Antibody mutations at a helical site on a winged helix-turn-helix protein

The target is a winged helix-turn-helix domain-containing protein from Methanonatronarchaeum, or possibly one domain of it: MKKRSEWEIYHDILESLATNGSMKKTSLMHDIHMSWKPFNNHFGYLTKKGFIEQNGDSYKLTENGKELQNYKLTENGKELQKNLRHIKKTLR

The starting binder is an antibody Fv with a heavy and a light chain: VH: QVQLVQSGAEVKKPGASVKVSCKAFGYSFTLFDIHWVRQAPGQGLEWVGWITPYNGNTNYAQKFQGRVTMTRDTSISTAYMELSRLRSDDTAVYYCARDLEPFFAGWIWGQGTMVTVSS VL: DIQMTQSPSSVSASVGDRVTIACRASESISNRLNWYQQRPGKAPQLLIYAASNLESGVPSRFSGSGSGTDFTLTINSLQPEDFATYYCQQYSDDTSTFGGGTKLEIK

Predicted structure:
């Protein structure tokens, strides 16, 4: 019954694109082991907010997306780390 | 240190417009949405809308649609909210706040800007 | 827009009491709900994020629970400094909305 947090889902999407470069949407969905509906919601958010852009039939991180993937919060970094530490995860 | 600094208090007459600024410090301005929330004296918090600084996209609460315009200038890390056709019930403190979605952390709030609308 | 109904609008309680405050969303918001404390003349301060996660520096007497449409903030062993107004906030969709607030008055 342990689920990935919203941040963990976004992080997995960003990490997969950072690692693999340009990917088809369905390949990304399978790489992070998500079903279609919740994946589309999170993917849609990242695209809408300018973190992911279309590259032909595939998708890649924008420069803003790369910066988010590597973001180190000066003030809020403790809160992000705390959230990740408290969540029992099914992450790979 | 992350901080949002807003422009000073404004006194306006009914029918005028006001433009409040919100300057961001200590983080990459384009990464996170800026929200605007207002609070009339003695009343609760009322969400006005958000802007995505990266691309300038906005979303406004239905109540404010047609009267509010949110913009930004990424070169000076500043967001703006303009409210037109002011009336006395627009008197409120207007806050900007940085949304940390997708990190799921709480918002960082500016100090607030009092806007008073009176004849 | 998602409506947030917060109850009660005010509550009067004694130091040491357990106080609960409720919020109900007009549609499911999963766990995307924050709780804030606000003192007069100040910006709201985050207490609870994602329905149940305690913000850093917030005393453990504060807790949040709920998912979907029904959410509760609980203050165990009320302290004098807890006199303030409390708001829930949803951030589930492209919008955000706040509950009407609960003013906590200490007897």
């Amino acid at each position: 019954m342990k689920k990935r947090s919203e941040w963990e889902i976004y992080h997995d999407i960003l990490e997969s694109l950072a690692t693999n470069g340009s990917m088809k949407k369905t390949s990304l969905m399978h790489d992070i082991h998500m079903s279609w509906k919740p994946f589309n919601n999170h993917f849609g958010y990242l695209t809408k907010k300018g973190f992911i852009e279309q590259n032909g039939d595939s998708y890649k991180l924008t420069e803003n997306g790369k910066e988010l993937q590597n973001y180190k919060l000066t003030e809020n970094g403790k809160e992000l780390q705390k959230n990740l530490r408290h969540i029992k995860k099914t992450l790979r | 240190q992350v901080q949002l600094v807003q422009s000073g208090a404004e006194v306006k007459k009914p029918g005028a417009s006001v433009k409040v600024s919100c300057k961001a410090f200590g983080y990459s301005f384009t990464l996170f949405d800026i929200h605007w929330v207002r609070q009339a004296p003695g009343q609760g918090l009322e969400w006005v809308g958000w802007i995505t600084p990266y691309n300038g996209n906005t979303n406004y609460a239905q109540k404010f649609q047609g009267r509010v315009t949110m913009t930004r200038d990424t070169s000076i890390s500043t967001a703006y909210m303009e409210l037109s056709r002011l009336r006395s019930d627009d008197t409120a403190v207007y806050y900007c706040a940085r949304d940390l979605e997708p990190f799921f952390a709480g918002w960082i709030w500016g100090q607030g800007t009092m806007v008073t609308v009176s004849s | 827009d998602i409506q947030m109904t917060q109850s009660p609008s005010s509550v009067s309680a004694s130091v040491g009491d357990r106080v609960t405050i409720a919020c109900r969303a007009s549609e499911s918001i999963s766990n995307r709900l924050n709780w804030y404390q606000q003192r007069p003349g100040k910006a709201p301060q985050l207490l609870i994020y994602a329905a149940s996660n305690l913000e850093s520096g917030v005393p453990s007497r504060f807790s949040g629970s709920g998912s979907g449409t029904d959410f509760t903030l609980t203050i165990n062993s009320l302290q004098p400094e807890d006199f303030a107004t409390y708001y829930c906030q949803q951030y589930s969709d492209d919008t955000s909305t706040f509950g009407g607030g609960t003013k906590l008055e200490i007897k």

The site is mostly helical. Heavy Leu31, Phe32, Pro102 and Phe103 cover a hydrophobic patch formed by the target's Trp7, Tyr10, Tyr45, Leu68, Tyr71 and Leu80, while its Glu6, Lys48, Lys49, Asn64 and Glu67 offer polar contacts. All structures and binding effects here are computed, and none is measured.

Numbering is sequential along each chain. Binder residues are marked heavy or light, and unmarked residues are the target's. Each step mutates the template, the best design so far.

1. What follows from heavy L100F + W107F, where neither original residue keeps steady contact with the target? The score is about level, and the template stays. The binder shifts, but neither phenylalanine gains a lasting contact, which may explain the tie.

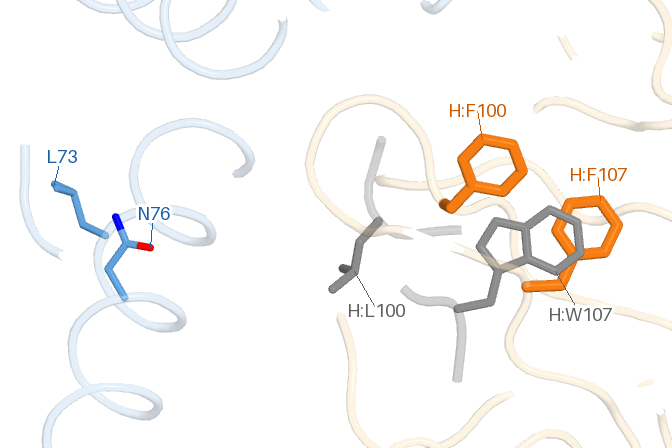
Heavy L100F + W107F near target Leu73 and Asn76, with old side chains gray, new ones orange and target residues blue. These views use one predicted model apiece and draw its polar contacts as dashes; the description keeps to bonds found in a majority of the models.

2. Heavy Tyr27 only grazes Tyr71, so what does Y27Q do? Predicted affinity hardly changes, and the template is kept. Glutamine also just brushes Tyr71, and the contacts gained and lost as the binder shifts appear to cancel.

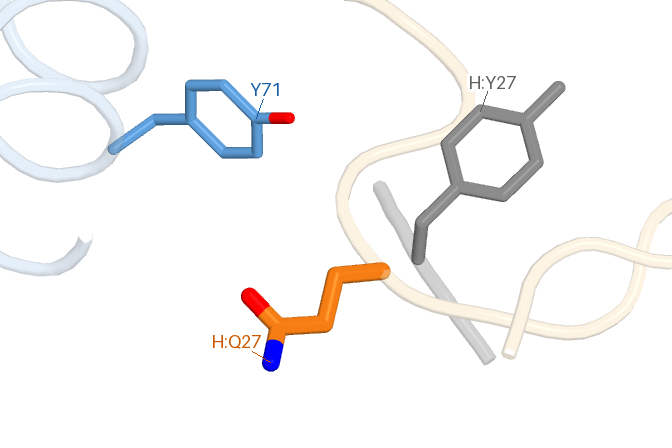
Heavy Y27Q beside target Tyr71.

3. How does heavy L31Y + F103L fare, when the leucine lies against Glu67, Leu68 and Tyr71, and the phenylalanine against Trp7, Leu68, Tyr71 and Leu80? It scores far below the template and is dropped. The binder cannot be placed reliably. Enlarging one central side chain while shrinking another may spoil the fit.

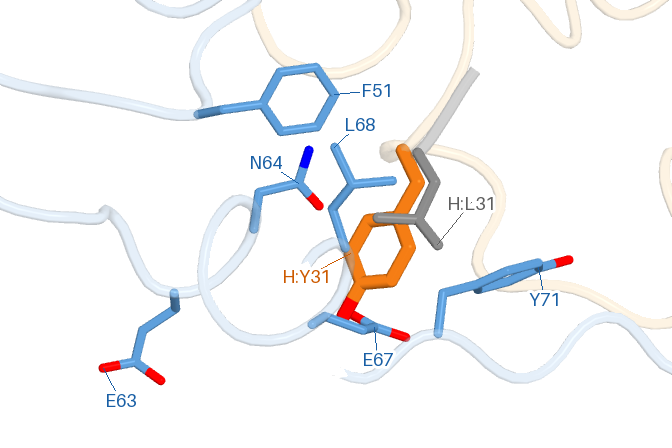
Heavy L31Y, overlaid on the template's pose, near target Glu67, Leu68 and Tyr71.

4. What about heavy L31F + T52I, replacing that same leucine and a threonine that touches and hydrogen-bonds to Lys49? The pair is expected to hurt and is set aside. No dependable structure emerges. Isoleucine lacks the bonding hydroxyl and phenylalanine may be too bulky, so either could be responsible.

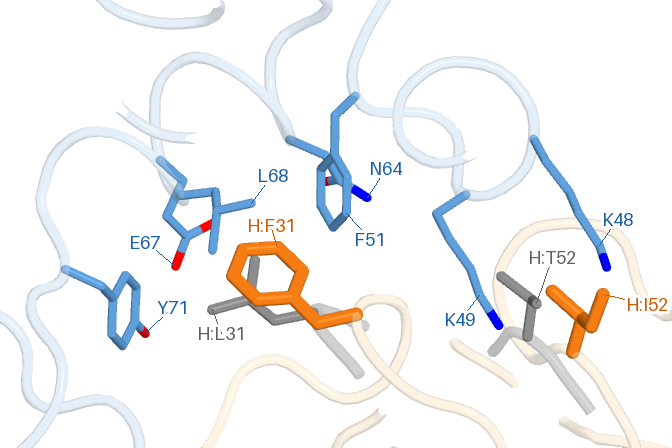
Heavy L31F + T52I with target Lys49, Glu67, Leu68 and Tyr71.

5. And if heavy L31F comes instead with light E55Q, at a glutamate with no steady target contact? Predicted affinity decreases, so the template stands. The placement is again uncertain. Suspicion falls on the shared heavy L31F, although it is not tested alone.

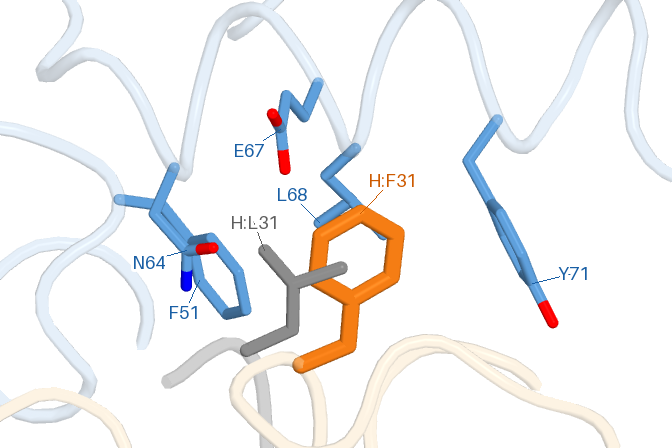
Heavy L31F near target Glu67, Leu68 and Tyr71.

6. Does light E55D, shortening that same glutamate, matter? It scores about even and is not adopted. The binder moves, but aspartate also stays clear of the target, so length probably counts for little here.

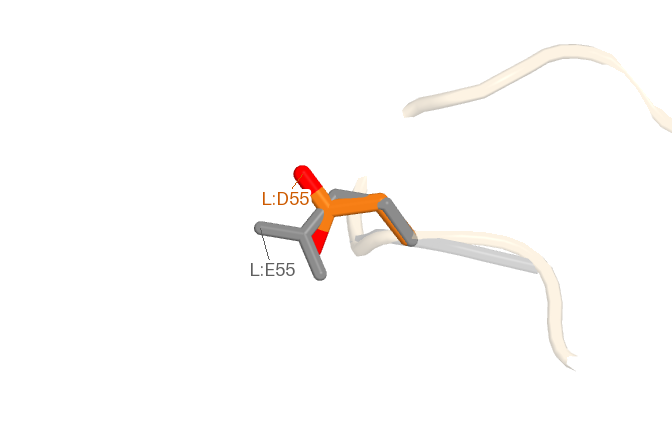
Light E55D, with the old binder overlaid on the new pose and no target residue close enough to draw.

7. Heavy Pro102 rests on Tyr10, Tyr45 and Leu68; what happens with P102L? Predicted affinity increases greatly, and this becomes the template. Leucine meets Tyr10 and Phe51. As the binder resettles, heavy Leu100 reaches Leu80, heavy Phe103 reaches Gln81 and light Tyr49 reaches Ile87, while heavy Ser28 loses its hydrogen bond to Glu67. A longer nonpolar side chain and a freer backbone probably seat the third heavy loop better.

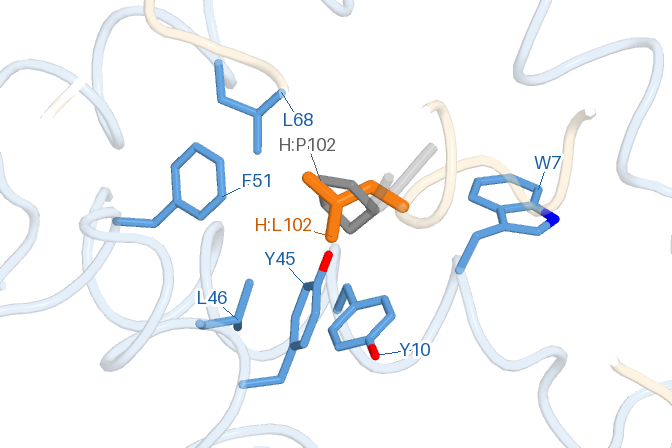
Heavy P102L among target Tyr10, Tyr45, Phe51 and Leu68.

8. What comes of heavy F104P + light D93W, where the phenylalanine touches Glu6, Leu84 and Ile87 and the aspartate has no regular partner? The pair is superior by the score and is carried forward. Proline contacts Trp7, Asn83, Leu84 and Ile87, with a backbone hydrogen bond to Asn83. Tryptophan hydrogen-bonds to Glu6 and lies against it, Trp7, Tyr10 and Tyr45. Both plausibly bury more nonpolar surface, and their contributions cannot be separated.

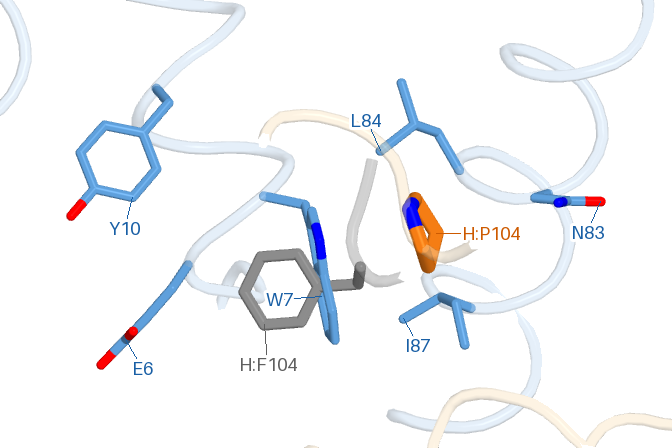
Heavy F104P with target Trp7, Asn83, Leu84 and Ile87.

9. Heavy Ala105 skims Leu80 and Asn83, and heavy Trp107 has no stable contact; how does A105G + W107F compare? It scores above the template and replaces it. Neither new residue holds the target. Heavy Ser28 regains its bond to Glu67, but other contacts go, including the backbone bond from heavy Pro104 to Asn83. The contacts do not explain the gain.

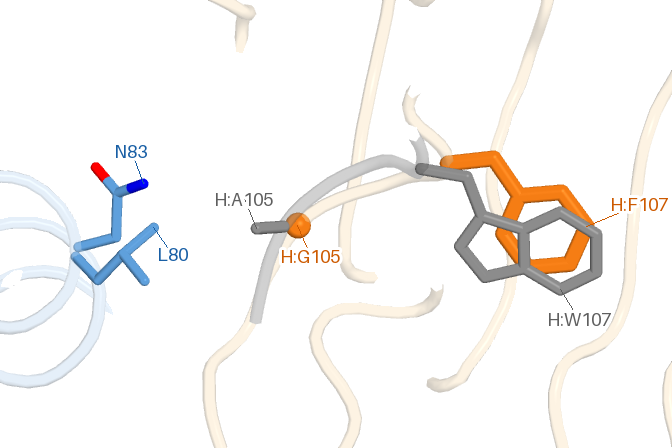
Heavy A105G + W107F near target Leu80 and Asn83.

10. What does heavy N55P + P104N do, given that the asparagine bonds to the backbone of Lys48 and the proline sits against Trp7, Asn83, Leu84 and Ile87? Predicted affinity decreases sharply, leaving the template in place. No reliable arrangement is found. Losing a hydrogen-bonding side chain and a nonpolar ring could matter, as could reshaping two loops.

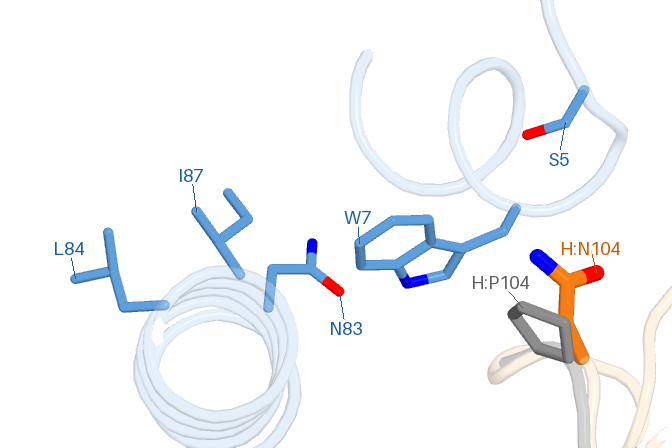
Heavy P104N near target Trp7, Asn83, Leu84 and Ile87.

11. Light Tyr91 touches Trp7, and light Trp93 spans Glu6, Trp7, Tyr10 and Tyr45; what about Y91E + W93D? The variant is far inferior by the score and is discarded. Neither acid makes steady contact, and the binder shifts. Lost aromatic packing and added negative charge near Glu6 are likely causes.

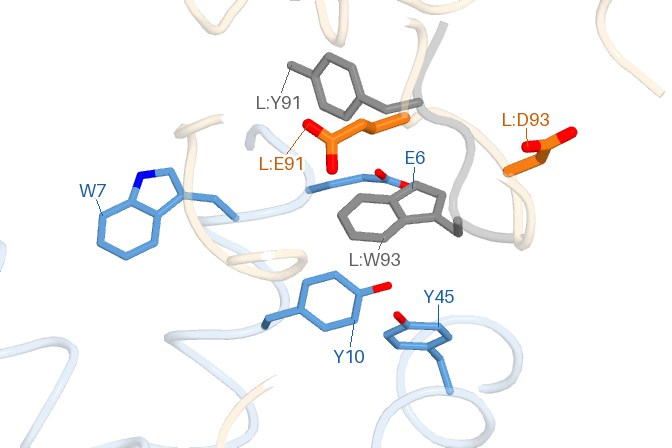
Light Y91E + W93D with target Glu6, Trp7, Tyr10 and Tyr45.

12. Heavy Ser28 bonds to Glu67, heavy Asp99 has no lasting contact, and light Arg32 and light Tyr91 both touch Trp7. What results from heavy S28T + D99G with light R32Y + Y91S? The set is expected to help, and all four enter the template. Threonine rests on Glu67, while glycine and serine make no steady contact. Light Tyr32 covers Glu6 and Trp7 and bonds to the Glu6 backbone, as light Trp93 loses its own bond to Glu6. The new tyrosine may contribute, but no mutation is isolated.

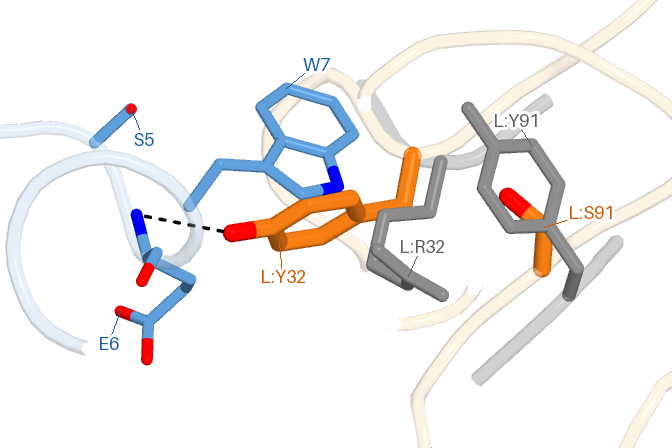
Light R32Y + Y91S beside target Ser5, Glu6 and Trp7.

13. How does heavy L31V fare where leucine meets Glu67, Leu68 and Tyr71? It scores below the template and is not kept. Valine holds Glu67 and Leu68 but misses Tyr71, and heavy Thr28 comes off Glu67. Valine seems too short to span this surface.

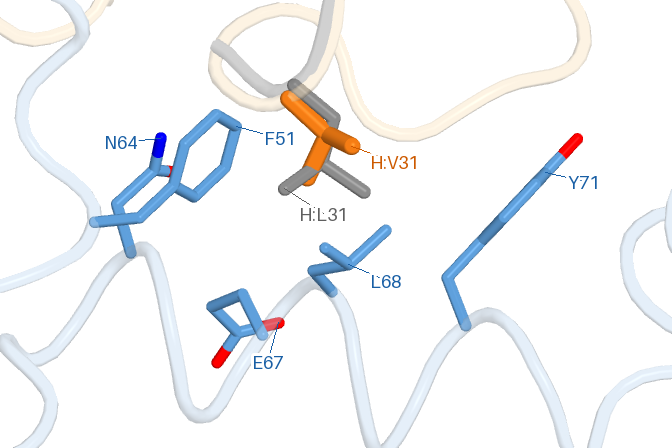
Heavy L31V facing target Glu67, Leu68 and Tyr71.

14. Heavy Asn57 brushes Lys48, while heavy Leu102 contacts Tyr10, Leu46 and Phe51 and bonds through its backbone to His11. What does N57L + L102R bring? Predicted affinity decreases greatly, so the template holds. The new leucine lies on Lys48, and arginine touches Glu6 and Tyr10 and hydrogen-bonds to Tyr10 and Asn41. The binder shifts, and heavy Tyr27 and heavy Leu31 lose Tyr71. Arginine's charge probably suits the nonpolar pocket poorly, though both mutations could contribute.

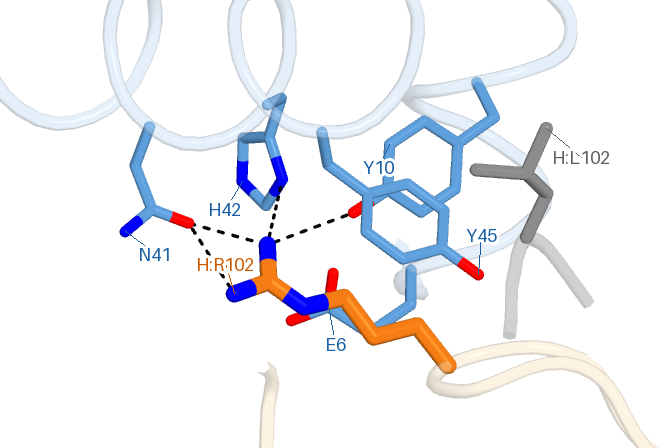
Heavy L102R near target Glu6, Tyr10 and Asn41, with the old binder overlaid on the new pose.

15. What of heavy T28M + F32Y + L102V + F103Q? Besides the leucine just described, this replaces a threonine on Glu67, a phenylalanine on Tyr71 and Leu80, and another on His11, Leu68, Lys72 and Leu80. The set scores far below the template and is dropped. Its position on the target is unresolved. Reduced hydrophobic bulk in the third heavy loop is a plausible cause, but four changes obscure the blame.

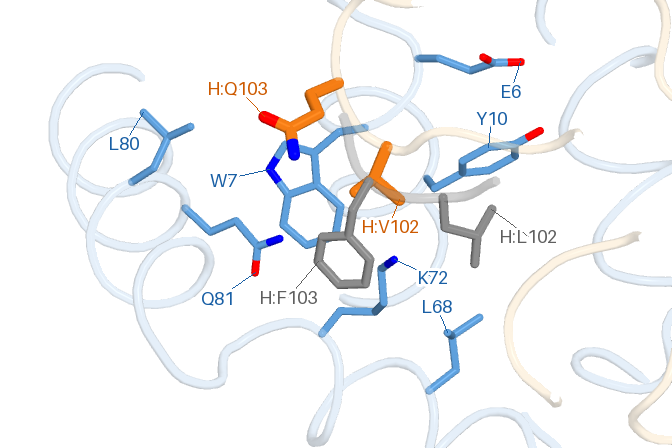
Heavy L102V + F103Q near target Trp7, Tyr10, Leu68 and Leu80.

16. Heavy Tyr54 lies against Gly50 and Asn64; what happens when Y54F removes its hydroxyl? The mutation is expected to hurt greatly, and tyrosine stays. Phenylalanine keeps both contacts, yet the first heavy loop loses contacts with Tyr71, Asn76 and Leu80. The hydroxyl may help position the binder, but the local contacts do not explain so large an effect.

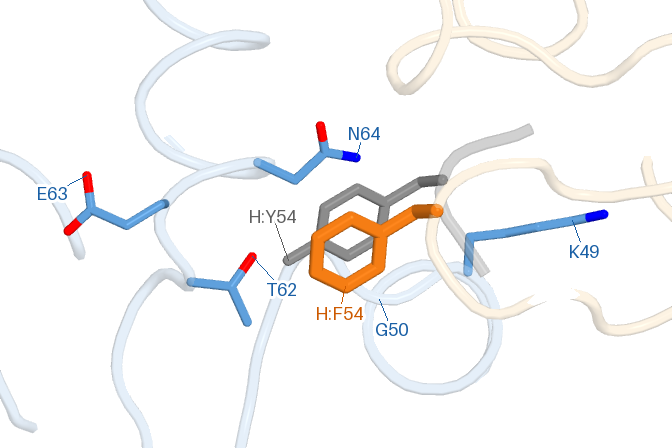
Heavy Y54F beside target Gly50, Thr62, Glu63 and Asn64.

The best design is the template from step 12, which scores far above the start. It carries heavy S28T + D99G + P102L + F104P + A105G + W107F and light R32Y + Y91S + D93W: VH: QVQLVQSGAEVKKPGASVKVSCKAFGYTFTLFDIHWVRQAPGQGLEWVGWITPYNGNTNYAQKFQGRVTMTRDTSISTAYMELSRLRSDDTAVYYCARGLELFPGGFIWGQGTMVTVSS VL: DIQMTQSPSSVSASVGDRVTIACRASESISNYLNWYQQRPGKAPQLLIYAASNLESGVPSRFSGSGSGTDFTLTINSLQPEDFATYYCQQSSWDTSTFGGGTKLEIK

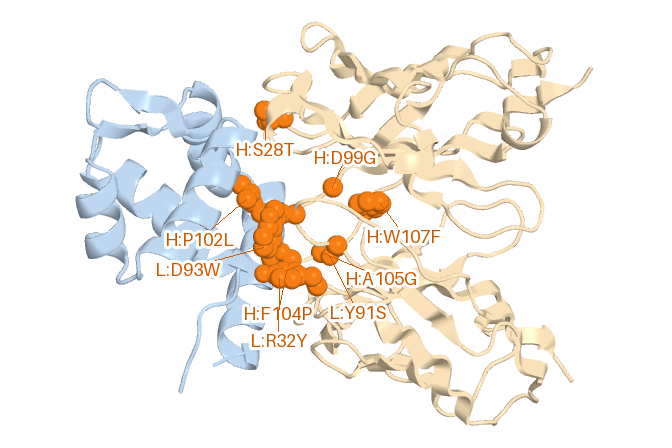
The final complex, with the target pale blue, the binder pale orange and side chains that differ from the start as orange spheres.

The predictions favor a nonpolar third heavy loop: heavy Leu102 against Tyr10, Leu46 and Phe51, heavy Phe103 against Leu68 and Leu80, and heavy Pro104 against Trp7, Leu84 and Ile87. Of these, only the leucine is supported by a single mutation. Single mutations also favor tyrosine over phenylalanine at heavy 54, and leucine over valine at heavy 31, where it reaches Tyr71.

Around this core, the favored designs set aromatic light Tyr32 and light Trp93 beside Glu6 and Trp7. They also keep polar partners: heavy Thr30 for Asn64, heavy Asp33 and heavy Thr52 for Lys49, and heavy Asn55 for the Lys48 backbone. On the weaker evidence of combined mutations, the predictions argue against aromatic rings at heavy 31, charged or polar side chains at heavy 102 to 104, and paired acids at light 91 and 93.